Designing a minibinder against an alpha-D-phosphohexomutase domain protein

This site poses the problem of covering an oily surface while satisfying the polar groups that run through it. The target, an alpha-D-phosphohexomutase alpha/beta/alpha domain-containing protein, presents nonpolar side chains on its strands and a neighbouring helix, alongside exposed backbone and charged loops. All structures and binding effects described here are model predictions, not experimental measurements.

Target sequence: MEKLTCFKAYDIRGKLGEELNDDIAYRIGRAYGEYLKPKTVVLGSDVRLTSESLKLALAKGLQDAGADVIDIGMTGTEEVYFATSHLNADGGIEVTASHNPINYNGMKLIREGSRPISGDSGLHAIQQLAEAENFKPLKLVINSGNGAAGHVVDAIEAQFKARNVPVEFIKIHHQPDGHFPNGIPNPLLPECRSDTASAVREYGADIGIAFDGDFDRCFLFDEH

Starting minibinder, 64 residues: MILEIDFKKAKEQAVKYLGEDIEYVREKSRKYAKEVKKKFPKLSEKFLYNLFFAILKVKAKLEQ

Structure prediction before any mutation:
């Protein structure tokens, strides 16, 4: 279990790299969104070179958790506080190093009404969610049926790898091929499931996923 | 056991509206994740959400 040492008693502060980076900022955004379940969140960032990158990663995490982001650009902390209250947003985050050394950055978190989020008012809960954001290792069999899904599956795999999600994709019938060398995929038919089910058993996968040829549906199943 | 998730409507709407309203994609991703979680409780609902969100978002981008 990875500990996020950038969570301090009252805010987030960390040395750039191991303690705070774009991946960790993304996880903070996801955890914030899961904790508060906000509809809208105001974001701002200070003048430091890394603050814009951290803010964009934070925004991505918030959006993936279901929040809309109001990015007010390069700001001071008080501008985020004002905007959160003035726009009746459900929360706000300022990416700011404040007075920390040049190789540091941080975040100040607020909720509705611009009320601070600190260790006893939500920051520890957000920390726990961000630390739990690391998924248990999973092994998936993915059957694209030689249809259009193969390109999508590759793009999904790349996104999970970029986010360090520990998911192994075992791809079968992966290459798109209009000749359908393994049959036209219809996972509703029992004969179309056997390759996926066999691969789930062979590789000890946690779940099998088979897509239909048009990529309109997927079928999830265990080893049978 | 087997579970079918039909995301055709969500995919079509994601292609049409992704640049204008991503909340629809998020809502459907949450719905599908909850449905799968009920049948496969050993899987993380957070992972399932990310999976369906990626399915819908990636497909919308590839069809633009």
């Amino acid at each position: 279990m990875e500990k996020l040492t950038c969570f301090k008693a009252y805010d987030i502060r960390g040395k750039l790299g191991e303690e705070l980076n774009d991946d960790i900022a993304y996880r903070i955004g996801r955890a914030y969104g899961e904790y508060l379940k906000p509809k809208t969140v105001v974001l701002g960032s200070d003048v430091r070179l890394t603050s814009e990158s951290l803010k964009l990663a934070l925004a991505k995490g918030l959006q993936d958790a279901g929040a809309d982001v109001i990015d007010i650009g390069m700001t001071g902390t008080e501008e985020v506080y004002f905007a959160t209250s003035h726009l009746n947003a459900d929360g706000g985050i300022e990416v700011t190093a404040s007075h920390n050394p040049i190789n540091y950055n941080g975040m100040k978190l607020i909720r509705e009404g611009s009320r601070p989020i600190s260790g006893d008012s939500g920051l520890h809960a957000i920390q726990q969610l961000a630390e739990a954001e690391n998924f248990k290792p999973l092994k998936l069999v993915i059957n694209s049926g030689n249809g259009a899904a193969g390109h999508v599956v590759d793009a999904i795999e790349a996104q999970f790898k970029a986010r360090n999600v520990p998911v192994e994709f075992i791809k079968i019938h992966h290459q798109p091929d209009g000749h359908f060398p393994n049959g036209i995929p219809n996972p509703l038919l029992p004969e179309c499931r056997s390759d996926t089910a066999s691969a789930v058993r062979e590789y000890g996968a946690d779940i099998g996923i088979a897509f239909d040829g048009d990529f309109d549906r997927c079928f999830l199943f265990d080893e049978h | 056991m087997i579970l079918e998730i039909d995301f055709k409507k969500a995919k079509e709407q994601a292609v049409k509206y992704l640049g204008e309203d991503i909340e629809y994609v998020r809502e459907k991703s949450r719905k599908y994740a909850k449905e799968v979680k009920k049948k496969f409780p050993k899987l993380s609902e957070k992972f399932l959400y990310n999976l369906f969100f990626a399915i819908l978002k990636v497909k919308a981008k590839l069809e633009q």

Residues numbered above 64 belong to the target, and lower numbers belong to the binder unless marked otherwise. At the start, binder M1, L3, I5, F7 and K8 form backbone hydrogen bonds along the target from D222 to D216, while the binder's third helix lies across the nonpolar surface. Each mutant is made from the running best and compared with it, and its substitutions carry forward only if it takes that place.

The first mutant combines E4I and K8Y, and the modelled interface deteriorates. On the binder's strand, isoleucine keeps the contact of E4 with F219 but gives up its salt bridge to R217. In the first helix, tyrosine preserves the backbone bond and contact of K8 with D216. The lost charge pair is a plausible cause, though neither substitution is tested alone.

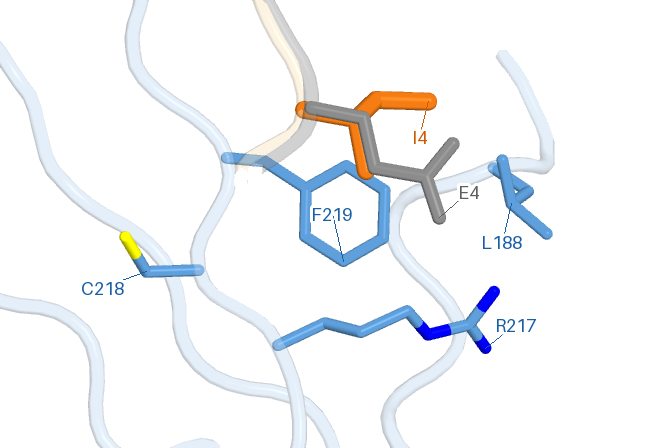
E4I is shown near target R217 and F219, with the old binder laid onto the new pose, the old side chain gray, the new one orange and target residues blue. Only one of the repeated predictions is pictured each time, with dashes for its possible hydrogen bonds; the discussion ignores those that don't recur across predictions.

With I5L in the same strand, the binder is less likely to bind, by the model. Leucine retains the backbone bond to C218 and adds contact with C218 and L220, but nearby F7 loses its packing against F211, F215 and D216. The new shape may gain local contact at its neighbour's expense.

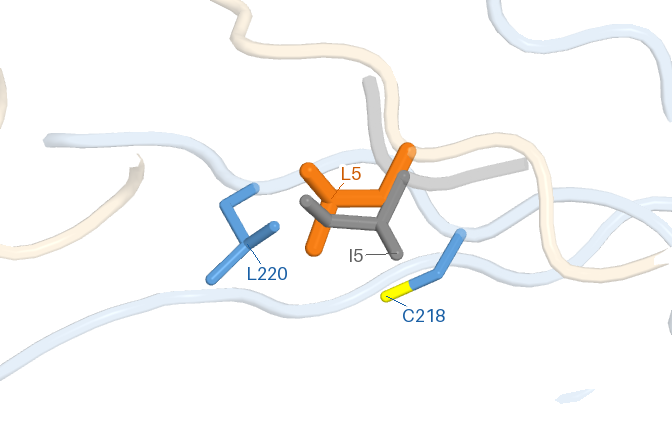
I5L is shown beside target C218 and L220.

Pairing L3M with K11L makes the modelled interface deteriorate. Methionine keeps the strand's backbone bond to L220. In the first helix, leucine cannot reproduce the salt bridge from K11 to D216 or its hydrogen bonds to the D214 and F215 backbone. K59 picks up a bond to D214, and F52 leaves C218. Losing the amino group of K11 seems the likeliest cost, although the pair leaves this open.

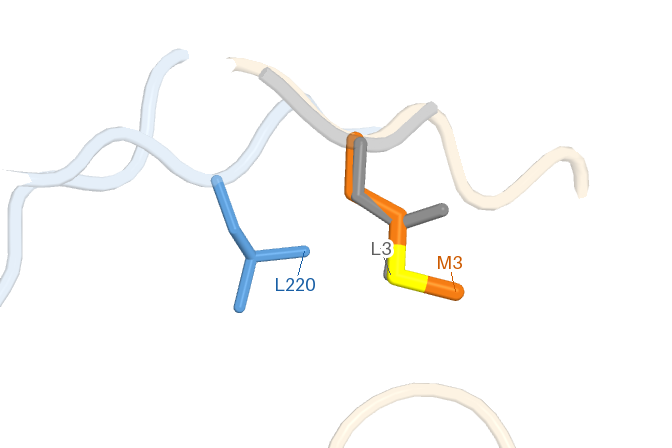
L3M is shown next to target L220.

A54L and K59G, both in the third helix, give a mutant that is more likely to bind, by the model, and it becomes the running best. Alanine touched only I156, whereas leucine also reaches Q159 and F160. Glycine largely gives up the contact of K59 with F215, against which K11 now rests. Elsewhere a few contacts go, including the hydrogen bond from N50 to R163. Fuller coverage of the target helix could explain the gain, but the credit belongs to the pair.

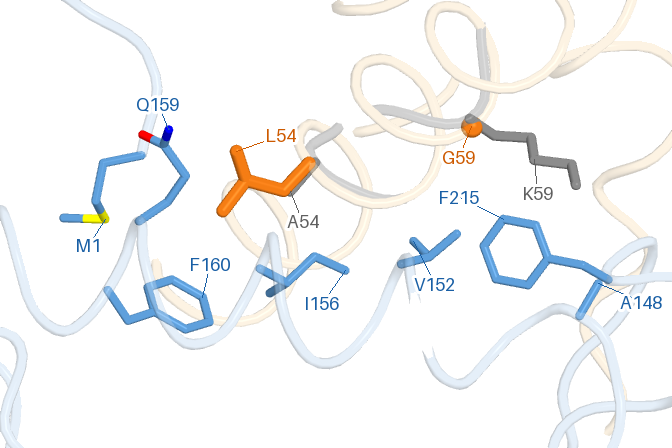
A54L and K59G are shown with target residues including I156, Q159, F160 and F215.

L62F, near the end of that helix, leaves the modelled interface about the same. The ring adds H151 and A155 to the existing V152 contact, while V58 loses A155, so the extra bulk may mostly redistribute contact. Leucine stays.

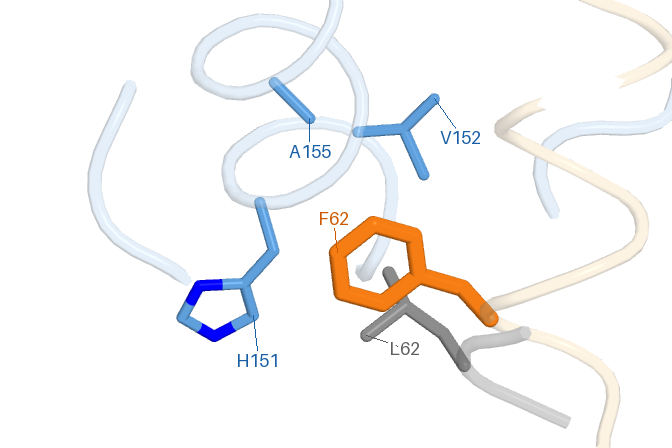
L62F is shown alongside target H151, V152 and A155.

The F7T mutant is far less likely to bind, by the model. From the loop after the strand, phenylalanine nestles among F211, F215, D216, R217 and C218. Threonine keeps the backbone bond to D216 and adds another hydrogen bond there, but loses all that packing. A small polar group appears to be a poor exchange for the ring.

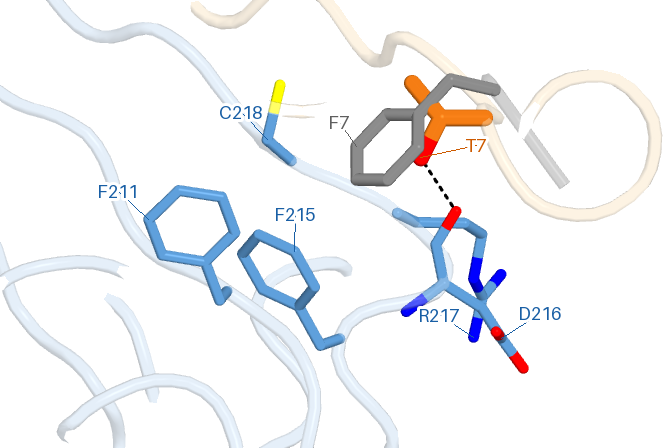
F7T is shown among target F211, F215, D216, R217 and C218.

With I22L, in a binder loop, the modelled interface improves, and the substitution joins A54L and K59G in the running best. Neither side chain touches the target consistently. Binder K46 is no longer close to the like charge of target R27, but the contacts at position 22 do not explain the gain.

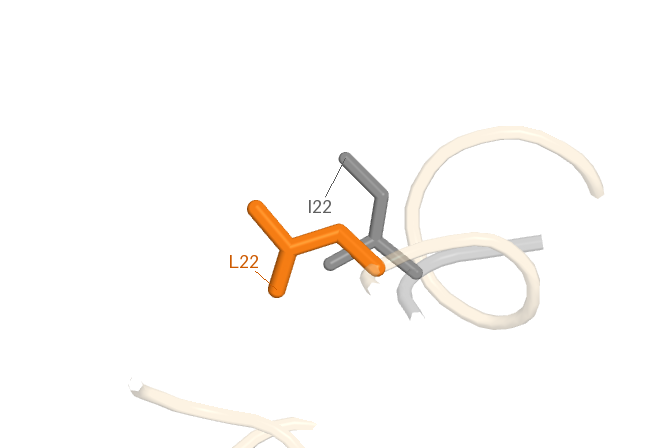
I22L is shown with no target residue close enough to be drawn.

When F40A and L54V are made together, the modelled interface deteriorates. Loop residue F40 covered I207, L220 and F221, whereas alanine only grazes I207. Valine still meets I156, Q159 and F160 but loses target M1, which L54 reaches in the running best. The binder also shifts, and its own M1 loses the hydrogen bonds to D222. Reduced nonpolar bulk at either position could be responsible.

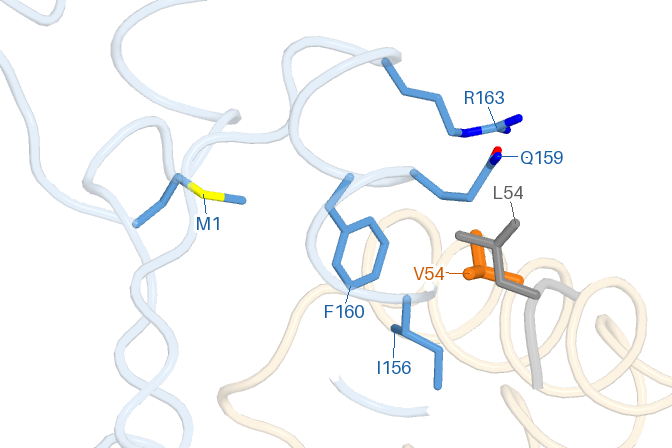
L54V is shown near target M1, I156, Q159, F160 and R163.

I5A makes the binder much less likely to bind, by the model. The backbone bond to C218 survives, but side-chain contact with it goes, as does the distant salt bridge from binder R26 to target E2. Since leucine also fares worse here, the position may need both the bulk of isoleucine and its branching near the backbone, which suits strands.

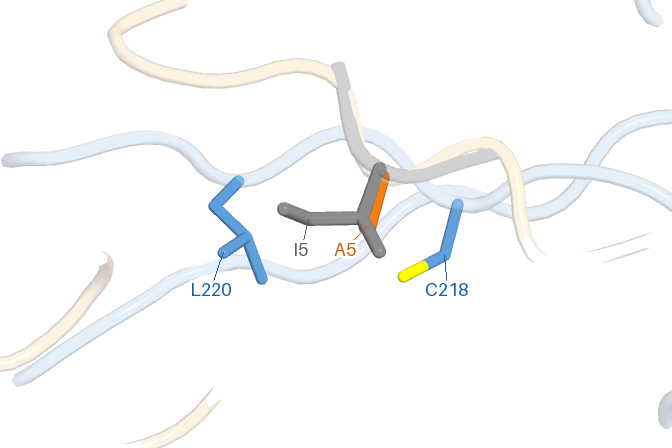
I5A is shown with target C218 and L220.

The I2T mutant is about as likely to bind as the running best, by the model, and is not kept. Threonine loses R193 but holds F219 and F221, suggesting that a smaller branched residue suffices at this end of the strand.

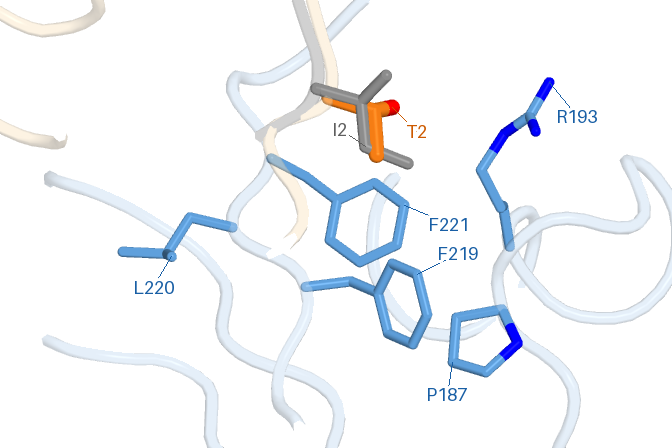
I2T is shown near target R193, F219 and F221.

I55F, in the third helix, brings no clear change in the modelled interface. Phenylalanine keeps F211 and F215 and extends to I156. There seems to be room for a ring but little reward for it, and isoleucine remains.

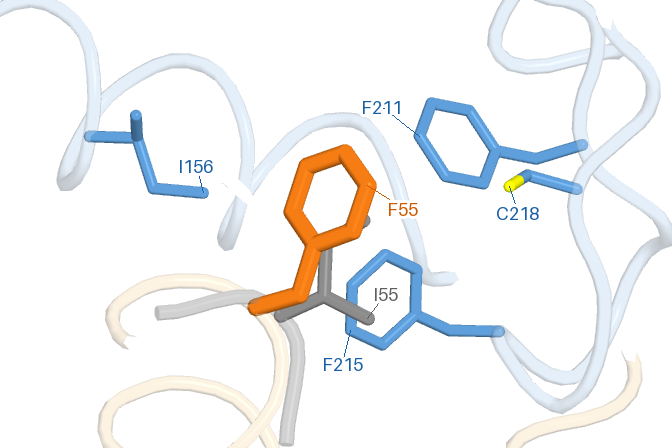
I55F is shown among target I156, F211, F215 and C218.

Earlier in that helix, F47K leaves the binder less likely to bind, by the model. Phenylalanine sits in a cluster of F135, L138, L140, F160 and V167. Lysine retains only L138 from this group and forms hydrogen bonds to the backbone of E133 and K136, which apparently do not repay the lost nonpolar contact.

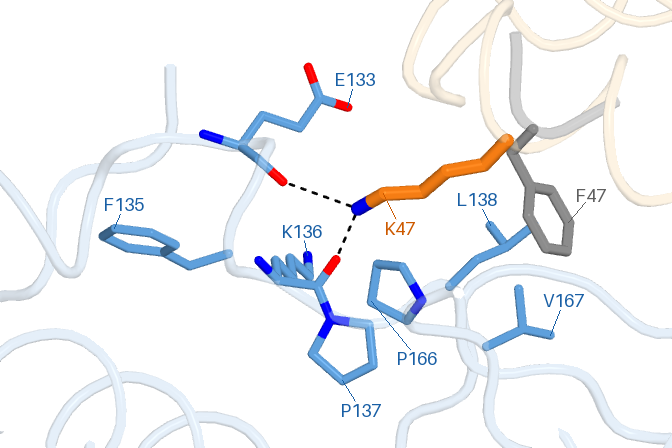
F47K is shown with target residues including E133, F135, K136, L138 and V167.

With K11F, the modelled interface deteriorates sharply. The ring lies against F215, but the salt bridge to D216 and the hydrogen bond to the F215 backbone disappear. F7 also loses F211 and F215, and K8 loses its backbone bond to D216. Together with the mutant containing K11L, this suggests that lysine helps seat the whole segment on the target loop.

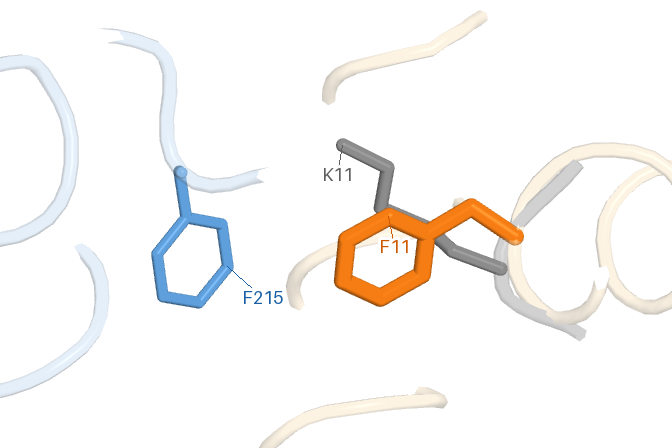
K11F is shown beside target F215, with the old binder laid onto the new pose.

F7M yields a mutant that is less likely to bind, by the model. Methionine preserves the backbone bond and most of the ring's contacts but misses F215. The penalty is milder than with threonine, consistent with a flexible nonpolar chain partly replacing the ring.

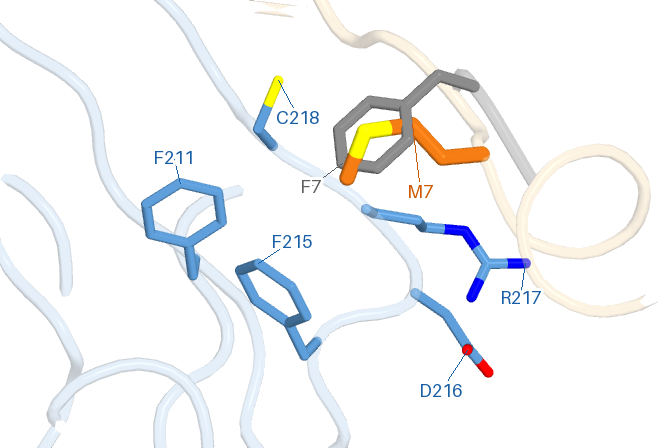
F7M is shown among target F211, F215, D216, R217 and C218.

Combining F53E and L54K in the third helix causes a large deterioration in the modelled interface. Glutamate loses the contact of F53 with target E2, itself an acid. Lysine still lies along I156, Q159 and F160, but loses target M1 and brings a positive charge near R163. Repulsion and the cost of removing water from a charge may both contribute, and the two substitutions cannot be separated.

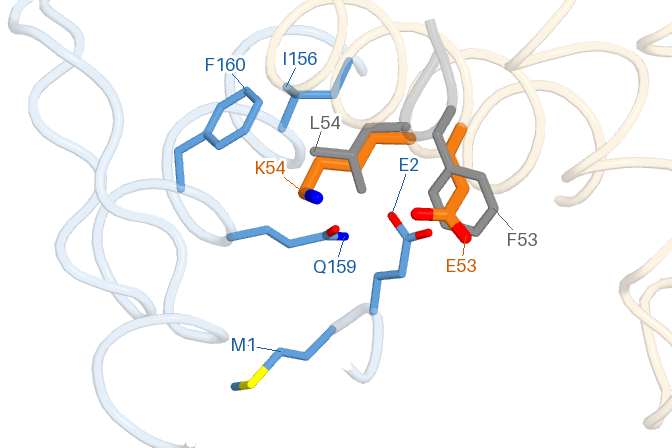
F53E and L54K are shown near target M1, E2, I156, Q159 and F160.

After V58A, further along that helix, the modelled interface is essentially unchanged. Valine touches V152 and A155, while alanine only brushes V152, so these contacts probably contribute little. The running best keeps valine.

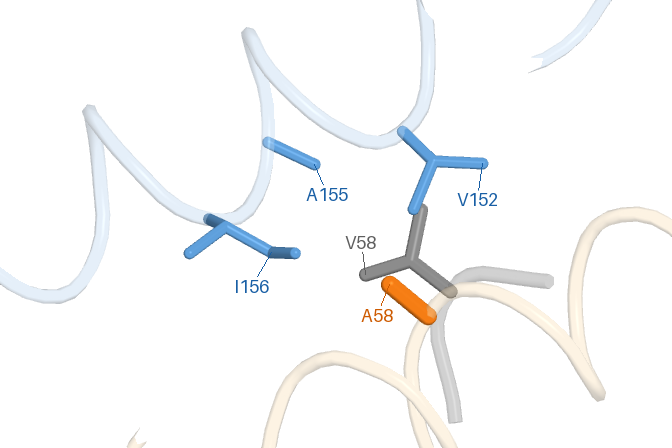
V58A is shown alongside target V152, A155 and I156.

The strand substitution L3I makes binding neither clearly more nor less likely, by the model, and is not carried forward. Isoleucine keeps the backbone bond to L220 and adds side-chain contact with it, which suggests that this position works mainly through its backbone.

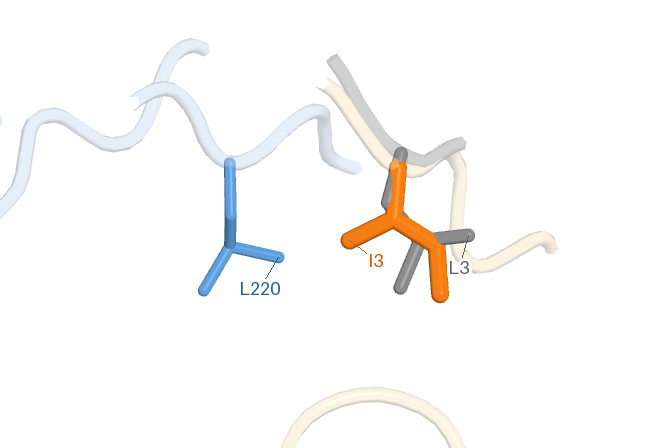
L3I is shown next to target L220.

The best design overall carries I22L, A54L and K59G. By the model, it is far more likely to bind than the starting design, and its interface is predicted with confidence.

Final sequence: MILEIDFKKAKEQAVKYLGEDLEYVREKSRKYAKEVKKKFPKLSEKFLYNLFFLILKVGAKLEQ

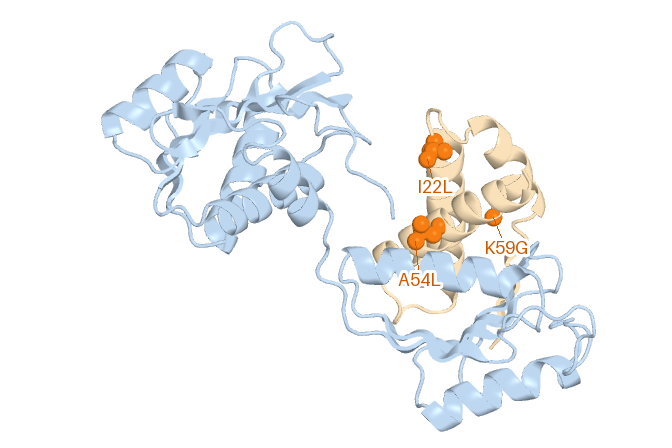
The final complex is shown with the target pale blue, the binder pale orange and the side chains that differ from the start as orange spheres.

The predictions favor a binder that pairs its backbone with the target from D216 to D222 and supports that pairing with specific side chains: isoleucine at position 5 beside C218, an aromatic ring at 7 against F211 and F215, and lysine at 11 to meet D216 and the adjacent backbone. On the nonpolar surface, they favor phenylalanine at 47. Evidence from paired substitutions also supports glutamate at 4 opposite R217, a large nonpolar residue at 40, and leucine at 54 together with glycine at 59. Leucine is preferred at 22 for reasons that remain unclear.

Positions 2, 3, 55, 58 and 62 each tolerate the single substitution tried there, with no predicted gain even where contact is added. The predictions argue against shrinking or reshaping positions 5 and 7, making position 11 nonpolar, and placing charge at 47 or at 53 and 54 together.